# Shaping a nanobody against a TonB family domain

The target is a TonB family C-terminal domain-containing protein from *Hymenobacter arizonensis*. The site considered here spans several strands, part of a helix and the surrounding loops.

Target sequence: MPQRSDGGGKGVDTKKVYDIVELMPALPNGNGGQAISTAIQQALVLPNGEKAEGRAQVEFVVDRKGRVRDVKVLQAPSPGVGKALLAAVAKLPHFTPGMQNGETTNVRIRPFVLLAPPR

Starting nanobody (VHH): QVQLQESGGGLVQAGSSLRLACAATGSTSNIVNMGWYRQAPGKQRGMVAIITSDGSTYYADSVKGRFTISRDNAKNTVYLQMNSLKPEDTATYYCHADVSYGDYWYYGADEYWGQGTQVTVSS

Predicted complex (target, then binder):
Amino acid sequence: MPQRSDGGGKGVDTKKVYDIVELMPALPNGNGGQAISTAIQQALVLPNGEKAEGRAQVEFVVDRKGRVRDVKVLQAPSPGVGKALLAAVAKLPHFTPGMQNGETTNVRIRPFVLLAPPR
Amino acid sequence: QVQLQESGGGLVQAGSSLRLACAATGSTSNIVNMGWYRQAPGKQRGMVAIITSDGSTYYADSVKGRFTISRDNAKNTVYLQMNSLKPEDTATYYCHADVSYGDYWYYGADEYWGQGTQVTVSS
């Protein structure tokens, strides 16, 4: 179950990692999880001859400064695609951090990356 | 909690068409992706087609141009129209859904699977 910020008249816990906050982390030039997924797809580089087809999911924390940490591959079509996903996430620009009650928060996100072979 | 129920499988001749349906019930408001996977005996389960909540579609290379995924949001149902079926399409077809809490583009999800429906294509 995801952890939610309480918001009920108390400040945020700056050491806690939340799953859902009032304003979720965002990339500088995009909105929503699709922009994050697209950025990961665009940064993805696969070894010669390897194809990626299917669904992948990564997990990482966007900290209070918009930095990515604690990157994990939750699902990938192959170990090689998983390694490429870790490298792709490392290339992402710094995020706008998540916000609750006007304060920055650490937020864990789990974007999906949908892969299809080139035409 | 989401429950997925497939229908529409069967035995057909090569060149025929079938239409699979997958109805989602339960807590369906946070479904972010729905789609179809298939598994033939002795092979790993592989993606066939996925449709996102914004209507984007994704297809495996082996089915492009022959299969079409679509969605009826009022019924929480996705369809797979399978045309020009080949013996290589023989498999158990599984409906799959990703269900998130909150805004789907920020938050991961739990996976749900149907029980599968058999599609057999004879030559």

Every complex described is a computed model, and every binding outcome is predicted from those models, not measured. Residues are numbered sequentially along each chain, not by an antibody scheme. Each step alters the current lead, the best design so far, and is compared with it.

## The binder's CDR3 and CDR2 loops

Step 1. The starting nanobody has no reliable placement on the target, so Ala109 in its CDR3 has no assignable partners. What does A109K do?

Prediction: It is expected to reduce affinity, and the starting design stays. Neither version docks convincingly, so the contacts offer no explanation.

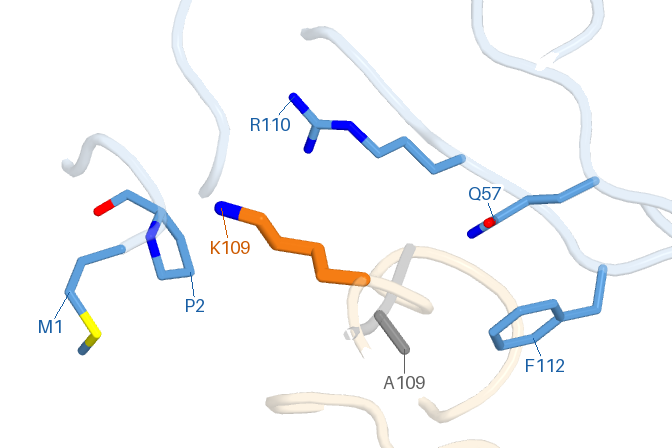
A109K near target Gln57, Arg110 and Phe112, with the old side chain gray, the new one orange and target residues blue. Throughout, dashed lines are the polar contacts of just the one model drawn; the discussion ignores those that don't recur across predictions.

Step 2. The binder's neighbouring Gly108 likewise has no defined contacts. What follows from G108D?

Prediction: The variant is predicted to bind better and becomes the current lead. A credible pose emerges, with Asp108 hydrogen-bonding to target Gln57 and lying against target Arg110 in a salt bridge. A side chain here probably supplies a foothold that glycine cannot.

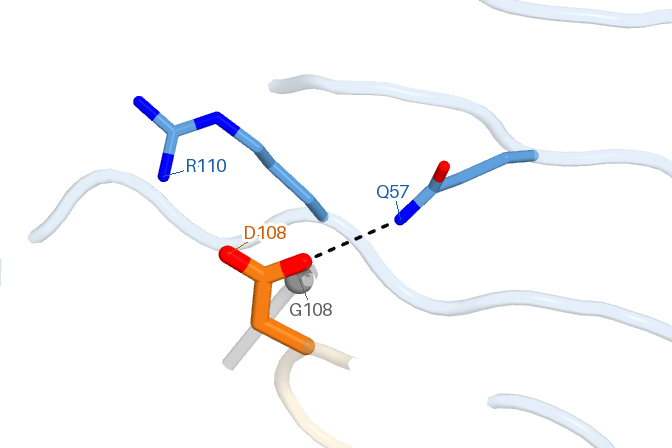
G108D with target Gln57 and Arg110.

Step 3. Tyr59 in CDR2 only grazes target Ala116 and Pro117. How does Y59L fare?

Prediction: Expected affinity is about the same, and the lead stays. Leucine brushes the same residues, suggesting that the ring contributes little.

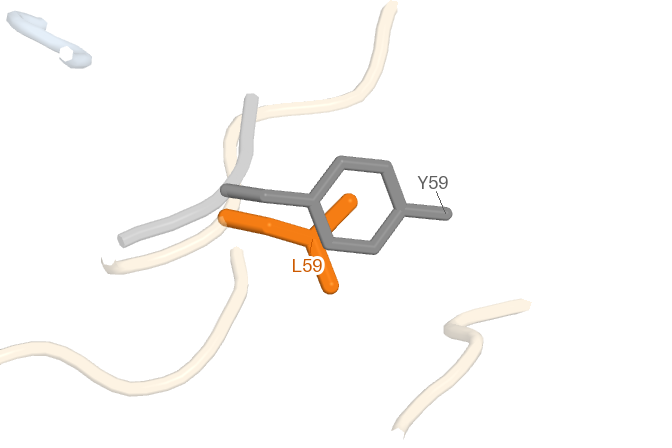
Y59L, with no target residue close enough to draw.

## CDR3 beside target Arg55

Step 4. The binder's Glu111 rests against Arg55, on a target strand, and forms a salt bridge with it. What happens with E111Y?

Prediction: This design is predicted to bind far worse and is dropped. It no longer has a reliable pose, perhaps because the bulky ring fits poorly where a slender, flexible side chain lay.

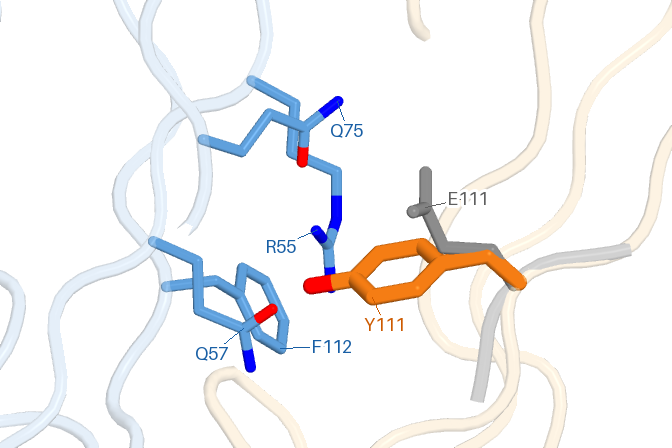
E111Y laid onto the earlier design's pose, with target Arg55, Gln57, Gln75 and Phe112.

Step 5. What if that same salt-bridging glutamate becomes an amide, through E111Q?

Prediction: The substitution is expected to enhance affinity and is carried forward. Gln111 still lies against target Arg55 and trades the salt bridge for a hydrogen bond to target Gln75. Elsewhere, binder Tyr104 gains contact with target Met24. Shape and hydrogen bonding seem to matter more here than charge.

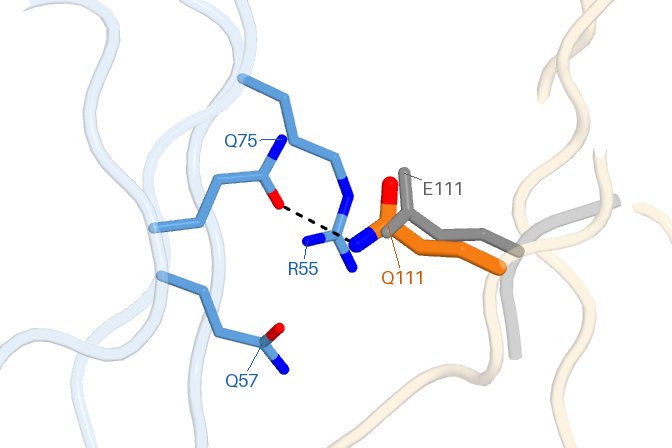
E111Q with target Arg55, Gln57 and Gln75.

## CDR3 at the target's helix

Step 6. The binder's Tyr106 sits against Gly33 and Gln34 of the target's helix. What does Y106H bring?

Prediction: Computed affinity hardly changes, so the lead keeps tyrosine. Histidine retains the contact with target Gly33 but not Gln34, which suggests the latter is dispensable.

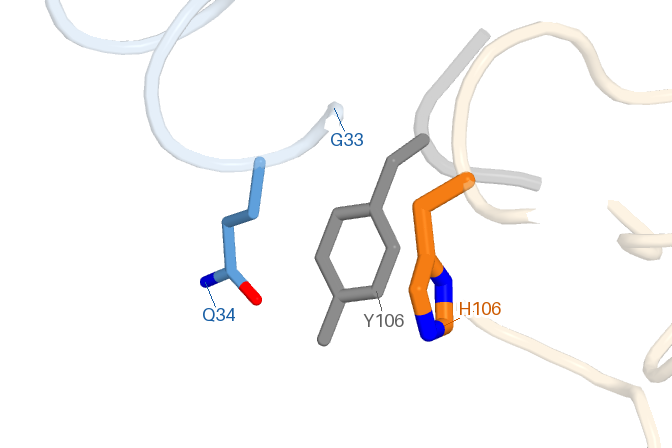
Y106H with target Gly33 and Gln34.

Step 7. The binder's Tyr107 nestles among target Met24, Gly33, Ile36 and Ile109. It hydrogen-bonds to the target backbone at Pro25 and Gly33, while its own backbone pairs with that of target Arg110. How does Y107H compare?

Prediction: It is predicted to bind worse and is set aside. The binder shifts, leaving His107 against target Ile20. Binder Asp61 meets target Lys51 and binder Trp105 meets the helix, but binder Tyr104 leaves target Ile20 and Met24. Histidine probably cannot reproduce tyrosine's combination of hydrophobic surface and hydroxyl reach.

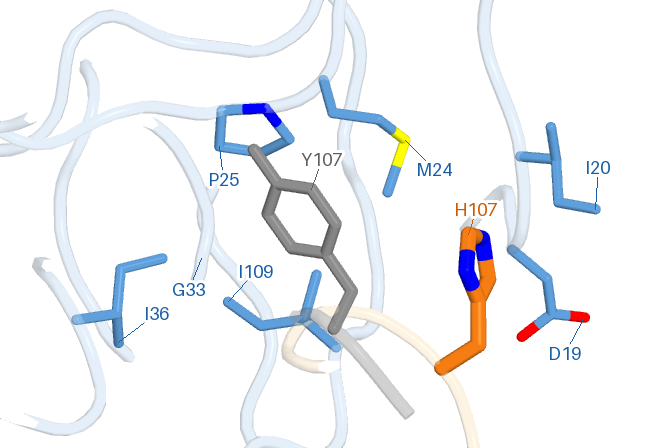
Y107H with target Ile20, Met24, Pro25, Gly33, Ile36 and Ile109.

Step 8. Return to binder Tyr106, against target Gly33 and Gln34. What is the effect of removing its hydroxyl with Y106F?

Prediction: The variant is expected to bind about equally well, and the lead is unchanged. Phenylalanine touches the same residues, so the hydroxyl appears unnecessary.

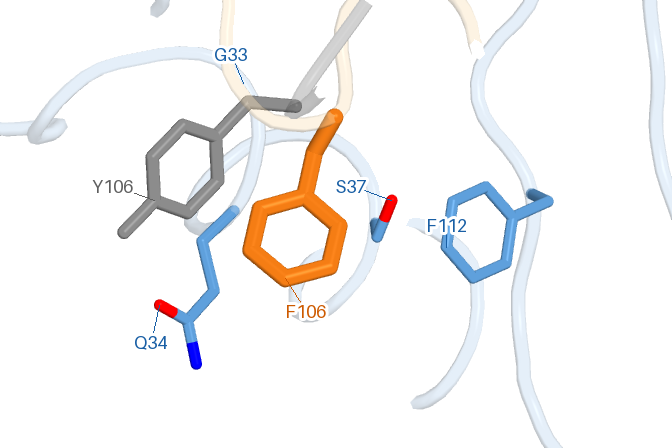
Y106F with target Gly33, Gln34, Ser37 and Phe112.

## Around target Leu114, Phe112 and Ile20

Step 9. Tyr58 in CDR2 covers target Leu114 and Ala116. In CDR3, Tyr101 has no consistent partner and Tyr106 meets the helix. What comes of Y58L+Y101L+Y106N?

Prediction: Together they are expected to reduce affinity sharply, and none is kept. In a shifted pose, Leu58 touches target Gly54 and Ala116 but not Leu114, while Leu101 and Asn106 find no lasting contact. Binder Tyr104 also loses target Met24. Lost aromatic packing is a plausible cause, but no single substitution can be blamed.

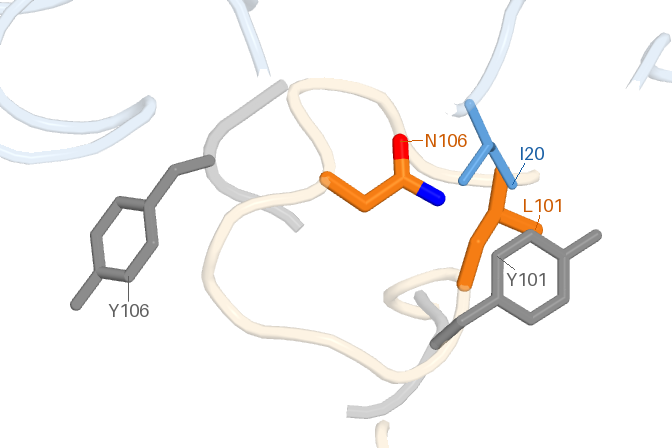
Y101L+Y106N with target Ile20, the old binder laid onto the new pose.

Step 10. Asn33 in CDR1 lightly touches Phe112 and Leu114 on a target strand. What would you expect from N33L?

Prediction: The design is predicted to bind far worse, so asparagine stays. Leu33 does settle against target Leu114, but binder Asp98 loses contact with target Phe112. Asparagine may support the local loop arrangement, although the contacts alone do not explain so large a loss.

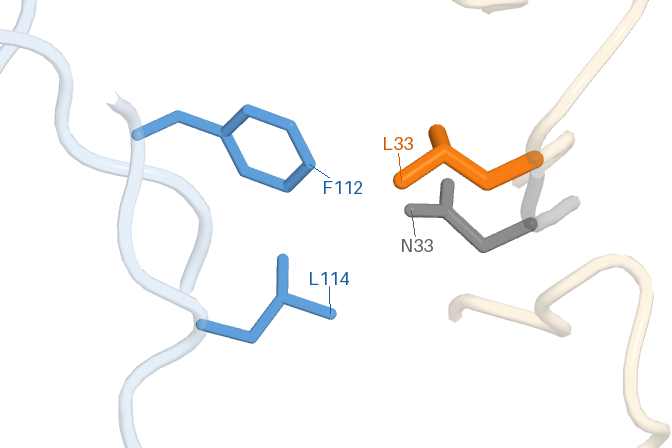
N33L with target Phe112 and Leu114.

Step 11. Val32 in CDR1 grazes target Phe112, and Trp105 in CDR3 leans on that ring. Binder Asp108 holds target Gln57 and Arg110. Where does V32I+W105H+D108F take the design?

Prediction: The combination is expected to enhance affinity and becomes the current lead. Binder Ile32 and Tyr106 now press against target Phe112, while His105 only skims target Gly33 and Gln34. Phe108 exchanges aspartate's polar bonds for contact with Ile20 on a target loop. New hydrophobic packing may outweigh the lost salt bridge, though the credit cannot be divided among the substitutions.

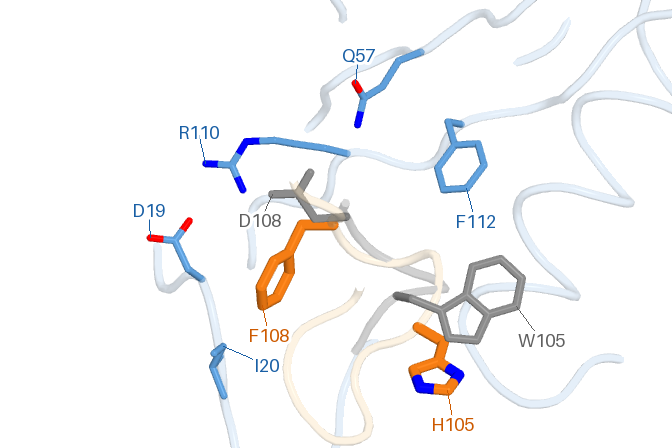
W105H+D108F with target Asp19, Ile20, Gln57, Arg110 and Phe112.

Step 12. Tyr104 in CDR3 lies across target Ile20 and Met24. How does Y104D fare?

Prediction: It is expected to reduce affinity and is not kept. Asp104 leaves those residues and merely brushes target Gly32 and Gly33. A short, charged side chain is probably a poor cover for this nonpolar patch.

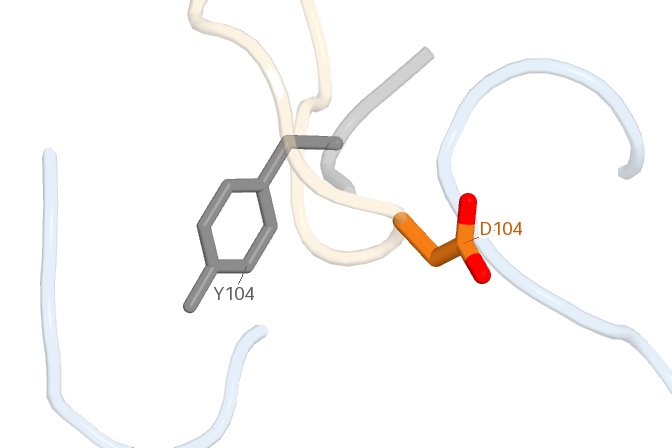
Y104D, the old binder laid onto the new pose, with no target residue near enough to draw.

Step 13. The binder's Phe108 rests on target Ile20. What happens when F108L replaces the ring with a branched chain?

Prediction: The variant is predicted to bind better and takes over as the lead. Leu108 has the same partner, so the contacts do not reveal why. Leucine may simply fit against isoleucine more comfortably.

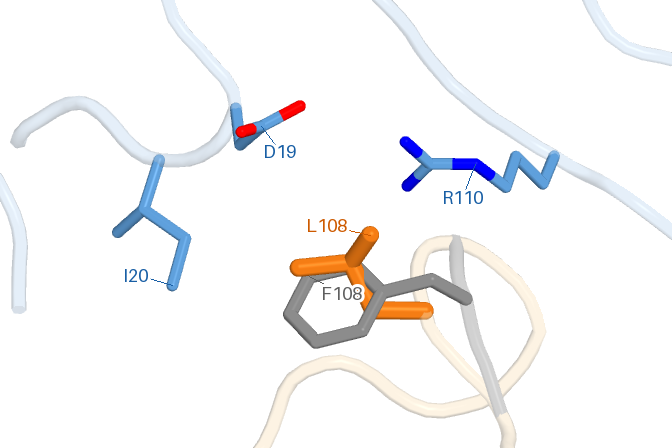
F108L with target Asp19, Ile20 and Arg110.

## The target's helix and neighbouring strands

Step 14. Binder Tyr107 now lies among target Met24, Gly32, Gly33, Ile36 and Ile109, still hydrogen-bonded to the target backbone at Pro25 and Arg110. What does Y107T do?

Prediction: It is expected to reduce affinity greatly and is discarded. The pose moves, and Thr107 makes a backbone hydrogen bond with target Gln57. Binder His105 gains the helix and binder Tyr106 gains target Met24. However, binder Ile32 loses target Phe112, and binder Tyr101 and Tyr104 lose target Ile20. Despite its hydroxyl, threonine is probably too short to fill tyrosine's place.

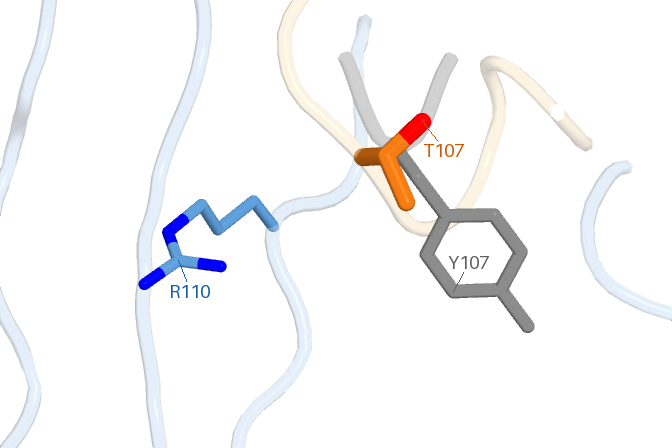
Y107T with target Arg110, the old binder laid onto the new pose.

Step 15. What if Y107G removes that same side chain from beside the helix altogether?

Prediction: The design is predicted to bind worse, and tyrosine stays. Gly107 only grazes target Gln57, Arg110 and Phe112. Binder Ile32 and Asp98 leave target Phe112 as binder Tyr104 moves onto it. The missing ring again seems responsible, though the contacts do not explain why glycine costs less than threonine.

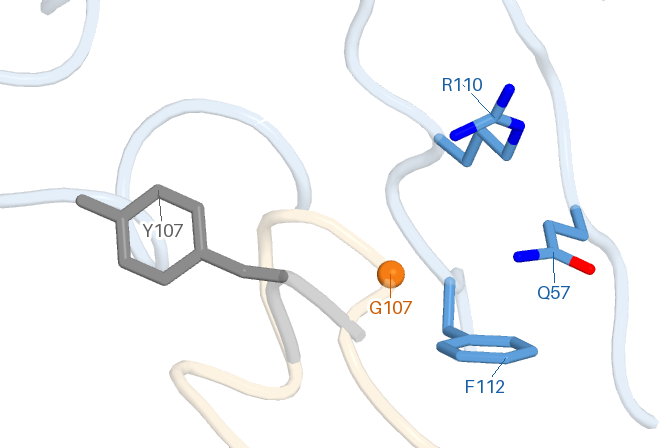
Y107G with target Gln57, Arg110 and Phe112, the old binder laid onto the new pose.

Step 16. Binder Asn33 and Tyr58 both lie against target Leu114, with Tyr58 also reaching target Ala116. Binder Tyr106 spans target Gly33, Gln34, Ser37 and Phe112. What follows from N33D+Y58T+Y106D?

Prediction: This variant is predicted to bind far worse, and the lead stands. No dependable pose remains. Removing rings and placing charges by nonpolar surfaces could both contribute, but their effects cannot be separated.

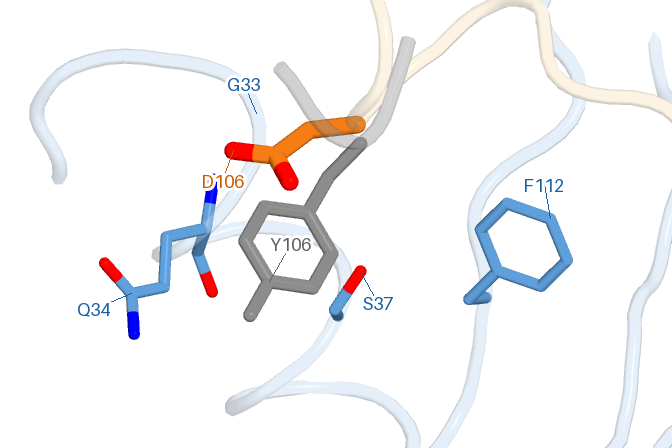
Y106D with target Gly33, Gln34, Ser37 and Phe112.

## The whole interface

The best design is the lead from step 13, which differs from the start by V32I+W105H+G108L+E111Q. It is predicted to bind far better than the starting nanobody, and its interface is modelled with confidence.

Final sequence: QVQLQESGGGLVQAGSSLRLACAATGSTSNIINMGWYRQAPGKQRGMVAIITSDGSTYYADSVKGRFTISRDNAKNTVYLQMNSLKPEDTATYYCHADVSYGDYHYYLADQYWGQGTQVTVSS

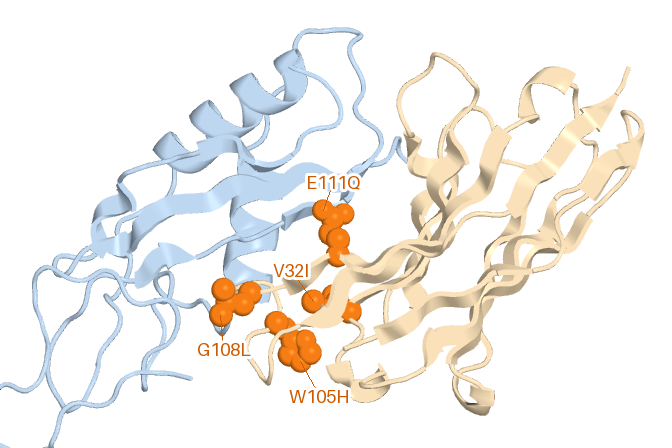
The final complex, with the target pale blue, the binder pale orange and side chains that differ from the start as orange spheres.

What, then, does this target want? The predictions favor tyrosine at binder position 107, packed among target Met24, Ile36 and Ile109 and bonded to the target backbone. They also favor hydrophobic cover for target Ile20, from binder Tyr104 and from leucine in preference to phenylalanine at 108. Binder position 106 accepts each ring tried, while 111 does best with glutamine beside target Arg55 and Gln75.

Along the strands, target Phe112 is met by binder Ile32, Asp98, Tyr106 and Ala109, and target Leu114 by binder Asn33, Ile50 and Tyr58. Modelled salt bridges join binder Asp98 to target Arg55 and binder Asp61 to target Lys51, though no step tests them.

The predictions argue against smaller replacements for binder Tyr107, aspartate at 104, tyrosine at 111, leucine at 33, and combinations that strip the rings from both 58 and 106.